Researcher: The site mixes greasy side chains with charged and polar ones along a mostly helical surface, so a binder has to cover the former without stranding the latter. The target is the L-fucose operon activator from Gammaproteobacteria, possibly just one domain of it.

Target sequence: MKAARQQVIVDLLINHKSLTTEALATRLNVSKETIRRDLSELQTQGKVLRNHGRAKYIHRENQDSGDPFHIRLKSHYGA

Starting antibody Fv: VH: QVQLVQSGAEVRKPGASVKVSCKASGDTLNSGKVSWVRQAPGQGLEWMGGIYIAFSLPNYAQAFQGRVTITANESTSTAYMELSSLRSEDTAIYYCARFDHKIYALLYWGAGTLVTVSS VL: DIQMTQSPSTLSASIGDRVTITCRASEGINDFLAWYQQKPGKAPKLLIYKATNLQSGAPSRFSGSGSGTDFTLTISSLQPDDFATYYCQQFGAESHTFGGGTKLEIK

Computed backbone of the complex, before any changes:
Amino acid sequence: MKAARQQVIVDLLINHKSLTTEALATRLNVSKETIRRDLSELQTQGKVLRNHGRAKYIHRENQDSGDPFHIRLKSHYGA
Amino acid sequence: QVQLVQSGAEVRKPGASVKVSCKASGDTLNSGKVSWVRQAPGQGLEWMGGIYIAFSLPNYAQAFQGRVTITANESTSTAYMELSSLRSEDTAIYYCARFDHKIYALLYWGAGTLVTVSS
Amino acid sequence: DIQMTQSPSTLSASIGDRVTITCRASEGINDFLAWYQQKPGKAPKLLIYKATNLQSGAPSRFSGSGSGTDFTLTISSLQPDDFATYYCQQFGAESHTFGGGTKLEIK
């Protein structure tokens, strides 16, 4: 199902820091077009960042504010 | 709630293989990942590998690469772990556990399967 | 694979003591770390997930702290039911390695 596939994409990006669209498509045995649509939806949700055929997980830490929708970006490229 | 039911205890000789099953109920396995964890007598927990059932997407710990095969049958909600070229050091309790991607932890555990390797 | 160094391997303590157990990851794992309690003959039981979150049903005397590479499990006032072995596990890489464990014994 689409929701389950998107959960696996996020898990893979957490574990591998970033992956190409092609690598995700190969691992999940779906078309690159399917992965691109999934990544677009995940990016709209603020869970991933896309850059020229790669995707990276955006890590969010818990916030002290107590607001359940307050999210702080912690994902940064070091290199 | 998820319940994980594992196959029964096994006895094997060195050099043989063993295959342990893990059947889930409650939620379907296709929405989660099953991990395999072993524990030798008096020793700590050792992660062996896991599989996303719905995608037949396994991964393995370096120490077991080449000796362990993790598979799944989505229609029966069952995961399998096969360990080959058994040695006496492989005597252990083998657990399956359900990885929960929301909390990033192994929340539900099977009761374990004792595998004894002896000559 | 990420190495998880857990210390101490054995800890003797008395009821009422404050107890701390540490895990160190060989690479940054953000907050993707869980703590488990295991009693003899039983499967491990989840206590803490994502470094700091107490699992439903776990006693409030357990708390977790840390992020990145250094993590601590604290028991604020040790109770008889807490004598067990504790493990950390990381989920920041594809191989989800465990720490070596800490056996908590009654003094």

Modeller: Every structure and binding effect here is a model's prediction, presumably a reasonable guess but never a measurement. Numbering is sequential along each chain. HC and LC mark the antibody's heavy and light chains, and residues without either label belong to the target.

Researcher: With the starting design as the current lead, what does HC Asn30Gly + HC Tyr52Leu + LC Phe91Ile + LC Ala93Ser do?

Modeller: It comes out far behind in the prediction. In the current lead, HC Tyr52 in CDR-H2 lies against Val8 and hydrogen-bonds to Asp11, which a leucine side chain cannot do. HC Asn30 grazes Ala4, and both LC positions bind Asn15 through their backbone. The variant has no reliable placement, so I cannot apportion the blame.

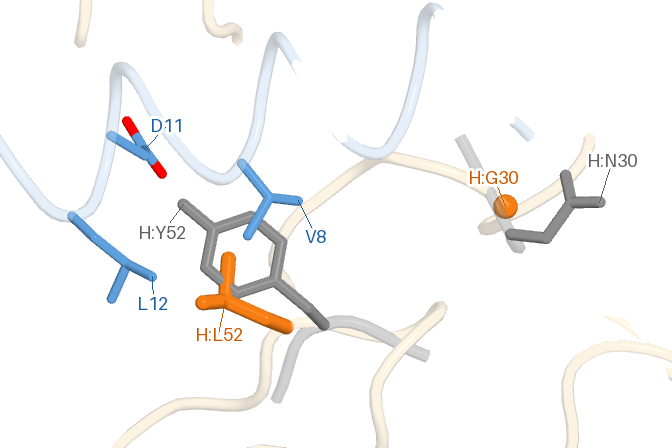
HC Tyr52Leu and HC Asn30Gly with the target's Val8, Asp11 and Leu12, showing old side chains in gray, new ones in orange and target residues in blue. Dashes in these pictures mark polar contacts in a single prediction; the description keeps to bonds found in a majority of the models.

Researcher: And LC Glu27Asp + LC Glu94Tyr?

Modeller: Predicted affinity is about the same. LC Glu94 in CDR-L3 gives up a hydrogen bond to His16 and a salt bridge to Arg27, while the tyrosine rests against His16. LC Asp27 only brushes Lys17. Packing may offset the lost polar contacts.

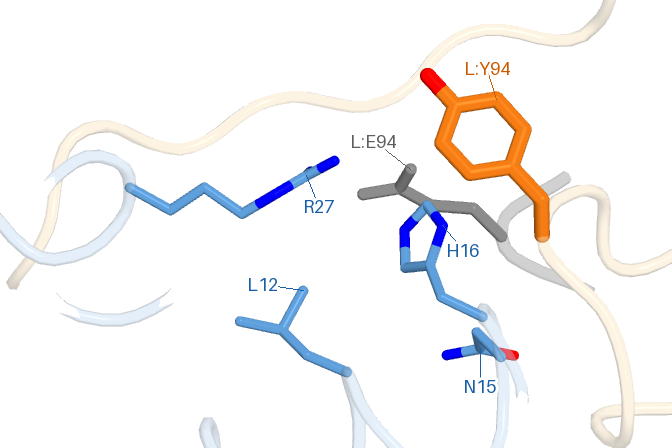
LC Glu94Tyr with the target's Leu12, Asn15, His16 and Arg27.

Researcher: What about HC Leu57Val + HC Tyr104Val + LC Asn30Tyr + LC Asp31Glu?

Modeller: This variant ranks worse. HC Tyr104 in CDR-H3 ordinarily hydrogen-bonds to Asp11 and covers Ile14, and valine has no polar group to offer. HC Leu57 leans on Arg27, and the two CDR-L1 positions lie by His59. The new arrangement is too uncertain to show which change matters.

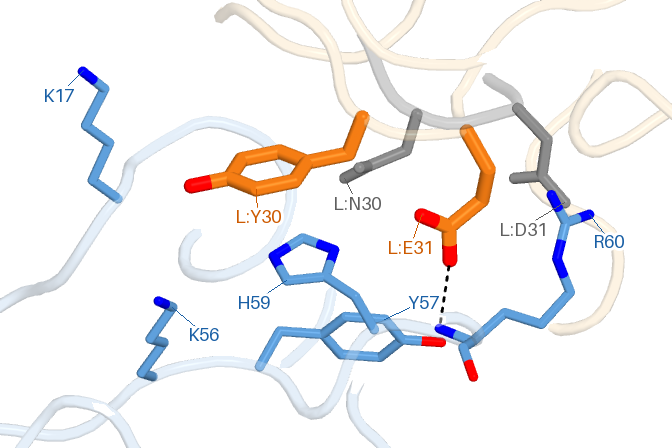
LC Asp31Glu and LC Asn30Tyr with the target's Lys17, Lys56, Tyr57, His59 and Arg60.

Researcher: How does HC Phe99Asn + HC Tyr104Glu + LC Asp31Asn + LC Asn53Asp fare?

Modeller: Predicted affinity decreases sharply. HC Glu104 would put a negative charge beside Asp11, so repulsion is plausible. The other three original residues only skim Asp11, His59 and Asn62, respectively. Without a dependable pose, that explanation remains an inference.

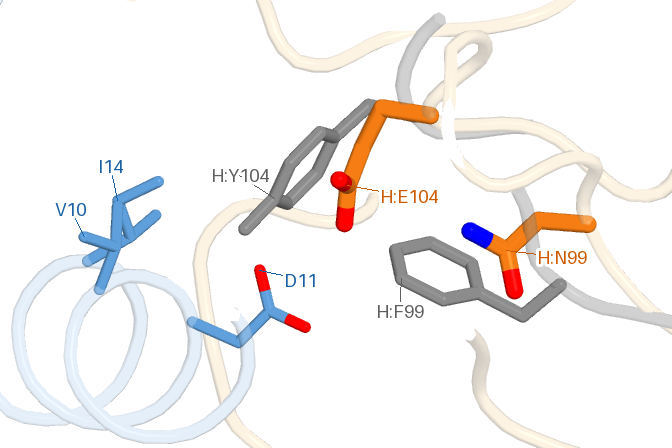
HC Tyr104Glu and HC Phe99Asn, laid onto the current lead's pose, with the target's Val10, Asp11 and Ile14.

Researcher: Take HC Phe55Tyr + LC Asn30Asp + LC Asp31Arg + LC Phe32Asp.

Modeller: It ranks far worse, and the model cannot settle on a pose. HC Phe55 in CDR-H2 normally sits among Ala4, Arg5, Val8 and Leu28. In CDR-L1, LC Phe32 covers Ile14, Tyr57 and His59. Swapping that ring for a small acid could be costly, although its two neighbors by His59 change as well.

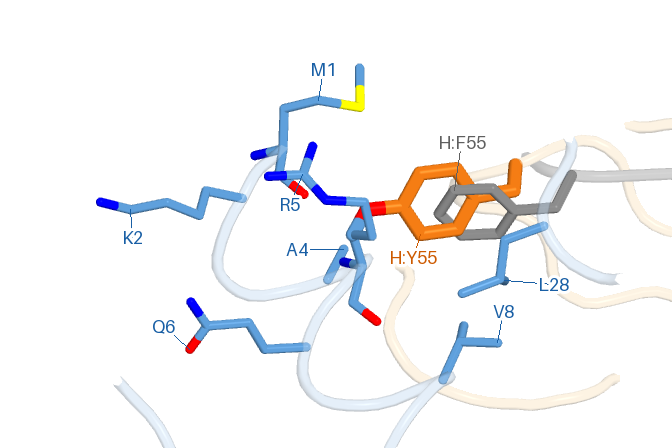
HC Phe55Tyr with the target's Met1, Lys2, Ala4, Arg5, Gln6, Val8 and Leu28.

Researcher: What happens with HC Phe55Gly + LC Thr52Pro?

Modeller: The pair is expected to reduce affinity. Glycine leaves nothing to fill the patch around Val8 and Leu28. LC Thr52 hardly reaches Asn62, but proline could distort CDR-L2. Either could contribute, and no trustworthy pose emerges.

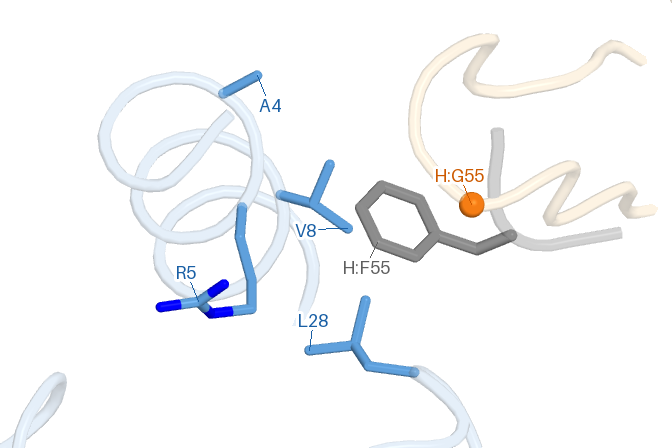
HC Phe55Gly with the target's Ala4, Arg5, Val8 and Leu28.

Researcher: And HC Tyr52Phe + HC Tyr104Met + LC Asn30Asp + LC Ala93Val?

Modeller: Predicted affinity is much lower. Both hydroxyls that bond to Asp11 disappear, which may leave its carboxylate covered but unpartnered. The LC substitutions also alter positions facing His59 and Asn15, and the variant's own contacts cannot be read with confidence.

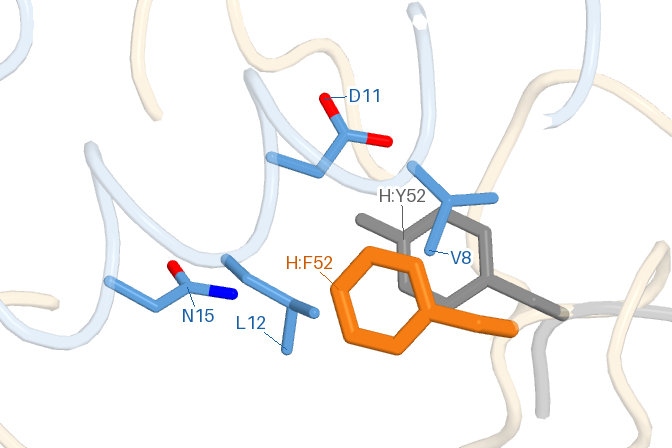
HC Tyr52Phe with the target's Val8, Asp11, Leu12 and Asn15.

Researcher: What does LC Ala93Gly + LC His96Tyr give?

Modeller: It comes out ahead in the prediction and becomes the current lead. LC Gly93 keeps the backbone hydrogen bond to Asn15. Where LC His96 scarcely meets Asn15, the longer tyrosine packs against it and hydrogen-bonds to it. That may outweigh losing the salt bridge from LC Glu94 to Arg27, though the credit belongs to the pair.

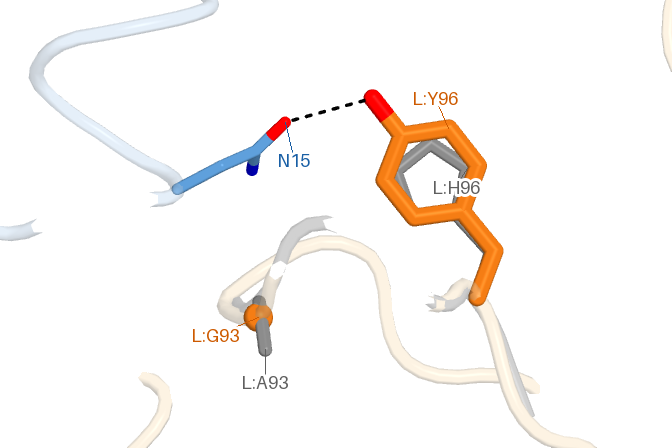
LC Ala93Gly and LC His96Tyr with the target's Asn15.

Researcher: How about HC Phe55Tyr alone?

Modeller: Predicted affinity hardly moves, so phenylalanine stays. Tyrosine retains Arg5, Val8 and Leu28 but lets go of Met1 and Ala4, while HC Leu57 picks up Leu12 and HC Tyr104 packs against Asp11. Either ring seems acceptable, which points toward the CDR-L1 substitutions in the earlier variant containing this one.

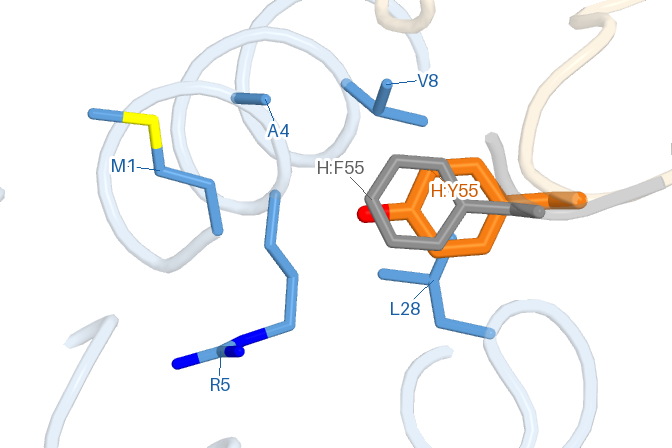
HC Phe55Tyr with the target's Met1, Ala4, Arg5, Val8 and Leu28.

Researcher: And HC Tyr104Arg?

Modeller: Predicted affinity increases, and this becomes the current lead. The hydrogen bond to Asp11 turns into a salt bridge, the long side chain still lies on Ile14, and it also hydrogen-bonds to Asn15. HC Leu57 gains Leu12, although LC Phe91 and LC Gly93 lose their backbone bonds to Asn15. Arginine probably suits a spot where an acid adjoins a hydrophobic residue.

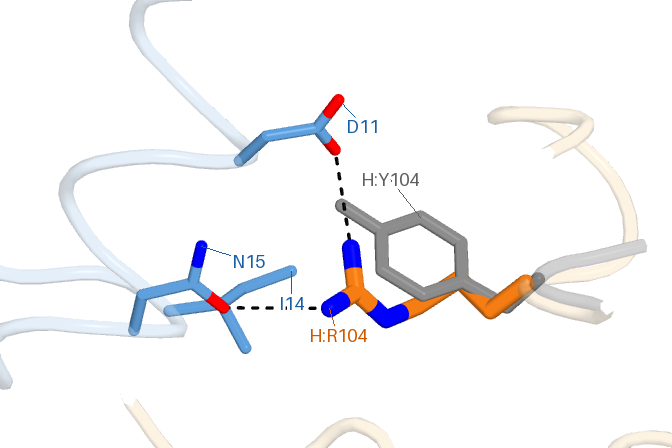
HC Tyr104Arg with the target's Asp11, Ile14 and Asn15.

Researcher: What about HC Arg104Tyr + LC Asp31Asn + LC Glu94Pro + LC Tyr96Lys?

Modeller: It ranks about level, so the current lead stands. The salt bridge reverts to a hydrogen bond, and HC Leu57 loses Leu12 and Arg27. In exchange, LC Asn31 packs against His59, LC Pro94 lies on Asn15 and His16, and the backbone bonds to Asn15 return. LC Lys96 still hydrogen-bonds to Asn15. The LC changes may together make up for the arginine.

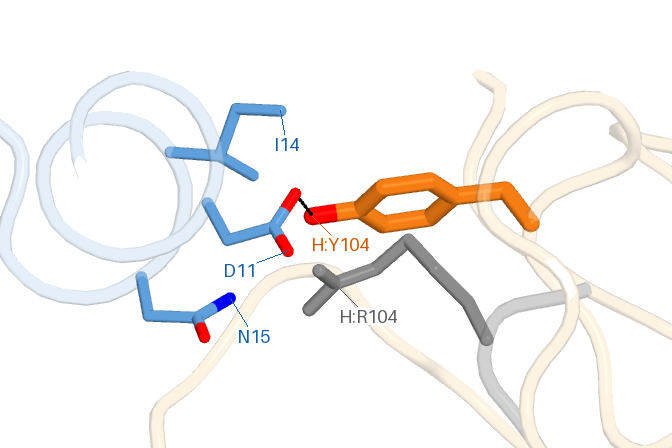
HC Arg104Tyr with the target's Asp11, Ile14 and Asn15.

Researcher: How does HC Leu29Ser + HC Ser31Gly + HC Ile53Pro + LC Phe91Leu compare?

Modeller: It ranks better, and all four substitutions carry forward. LC Phe91 only skims Ile14 and Asn15, whereas LC Leu91, LC Gly92 and LC Gly93 now all bond to Asn15 through their backbone, as HC Arg104 releases it. In CDR-H1, HC Ser29 and HC Gly31 lightly touch the helix around Ala4, and HC Pro53 makes no lasting contact. The loops may simply sit better, but no substitution is isolated.

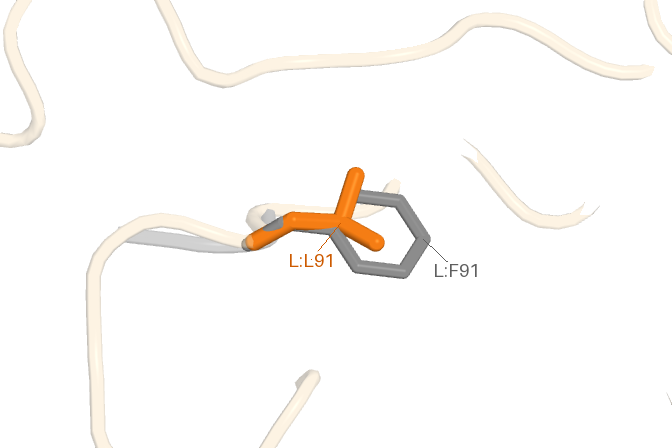
LC Phe91Leu, with no target residue close enough to be drawn.

Researcher: And HC Gly31Ala + HC Phe55Asn?

Modeller: Predicted affinity falls steeply. The small, polar asparagine keeps only Leu28, abandoning Met1, Ala4, Arg5 and Val8, and HC Ala31 loses glycine's faint contacts. The pose shifts, and the CDR-L3 backbone bonds to Asn15 vanish. I suspect the ring anchors the antibody, though the alanine may contribute.

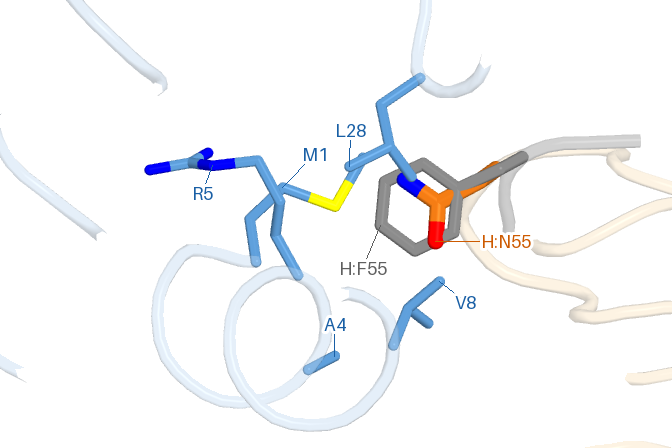
HC Phe55Asn with the target's Met1, Ala4, Arg5, Val8 and Leu28.

Researcher: What does HC His101Thr do?

Modeller: It comes out behind in the prediction. In the current lead, this CDR-H3 histidine rests on Gln7 and hydrogen-bonds to Asp11. Threonine keeps Gln7 but seems too short for Asp11. HC Arg104 regains Asn15, but LC Leu91 and LC Gly92 lose it, and LC Asp31 loses a hydrogen bond to His59.

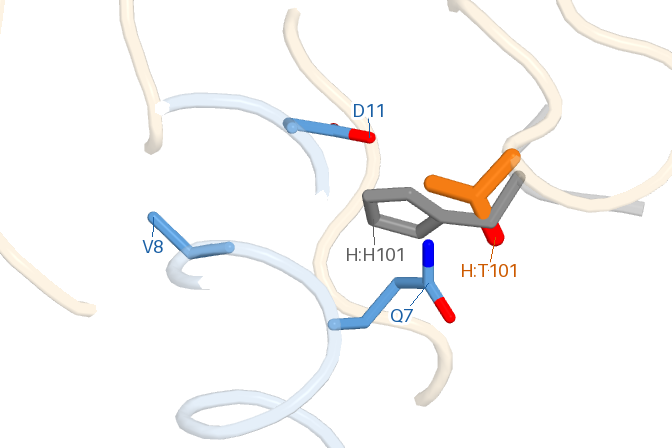
HC His101Thr with the target's Gln7, Val8 and Asp11.

Researcher: And LC Gly28Phe?

Modeller: Predicted affinity is essentially unchanged, and glycine stays. Either residue just grazes Lys17 from the edge of CDR-L1, so the ring apparently finds little to cover.

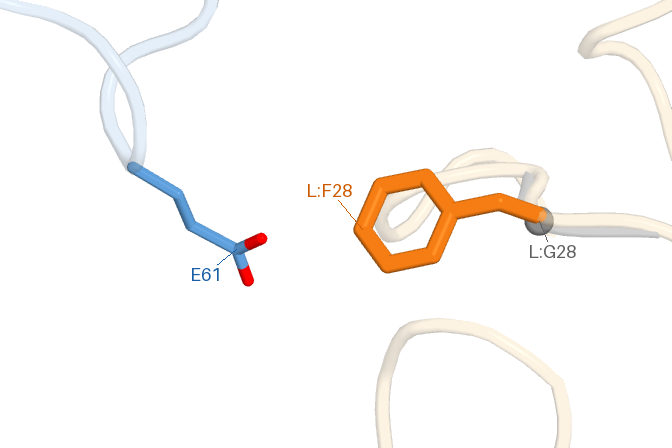
LC Gly28Phe with the target's Glu61.

Researcher: What about HC Arg104Leu?

Modeller: That is expected to reduce affinity greatly. Leucine still packs against Ile14, but the salt bridge to Asp11 is gone, as is the bond from LC Gly92 to Asn15. Hydrophobic contact alone appears insufficient here.

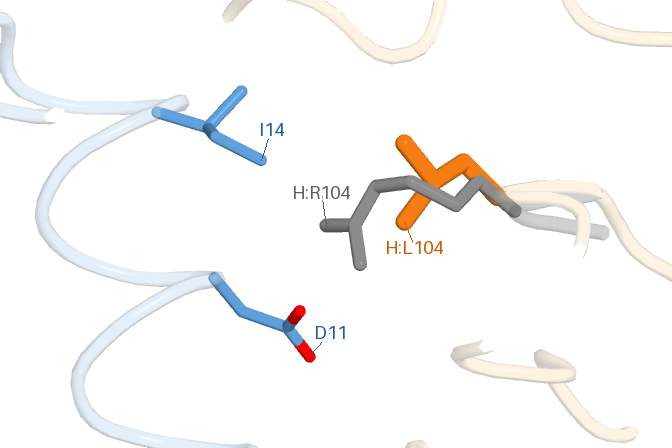
HC Arg104Leu with the target's Asp11 and Ile14.

Researcher: Which design ranks best overall?

Modeller: The one carrying HC Leu29Ser + HC Ser31Gly + HC Ile53Pro + HC Tyr104Arg + LC Phe91Leu + LC Ala93Gly + LC His96Tyr. It ranks far better than the start, with a confidently predicted interface.

Final sequence: VH: QVQLVQSGAEVRKPGASVKVSCKASGDTSNGGKVSWVRQAPGQGLEWMGGIYPAFSLPNYAQAFQGRVTITANESTSTAYMELSSLRSEDTAIYYCARFDHKIRALLYWGAGTLVTVSS VL: DIQMTQSPSTLSASIGDRVTITCRASEGINDFLAWYQQKPGKAPKLLIYKATNLQSGAPSRFSGSGSGTDFTLTISSLQPDDFATYYCQQLGGESYTFGGGTKLEIK

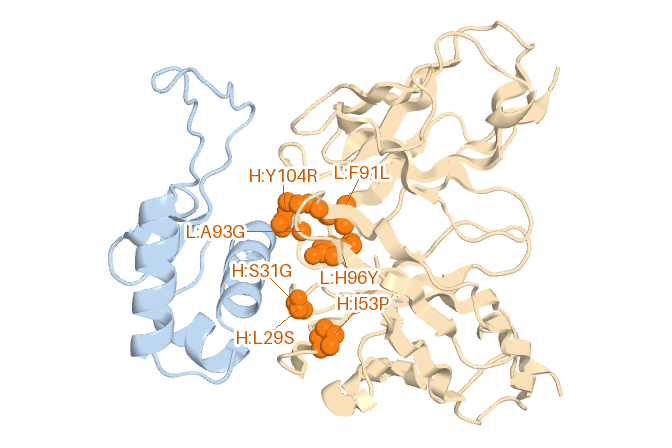
The whole final complex, with the target in pale blue, the binder in pale orange and side chains that differ from the start as orange spheres.

Researcher: So what does this target want from a binder?

Modeller: The predictions favor surrounding Asp11 with hydrogen-bond donors: HC Tyr52, HC His101 and HC Arg104. At HC position 104, arginine ranks above tyrosine when nothing else changes, and both also cover Ile14. The patch around Val8 and Leu28 favors an aromatic ring at HC position 55, with HC Leu57 alongside on Leu12 and Arg27.

Asn15 is best met by the CDR-L3 backbone plus a donor such as LC Tyr96. LC Phe32 covers Ile14 and His59, though its role is never tested alone. LC positions 28 and 94 look tolerant. The predictions argue against a nonpolar or acidic residue at HC position 104, a small one at HC position 55, and removing donors from around Asp11.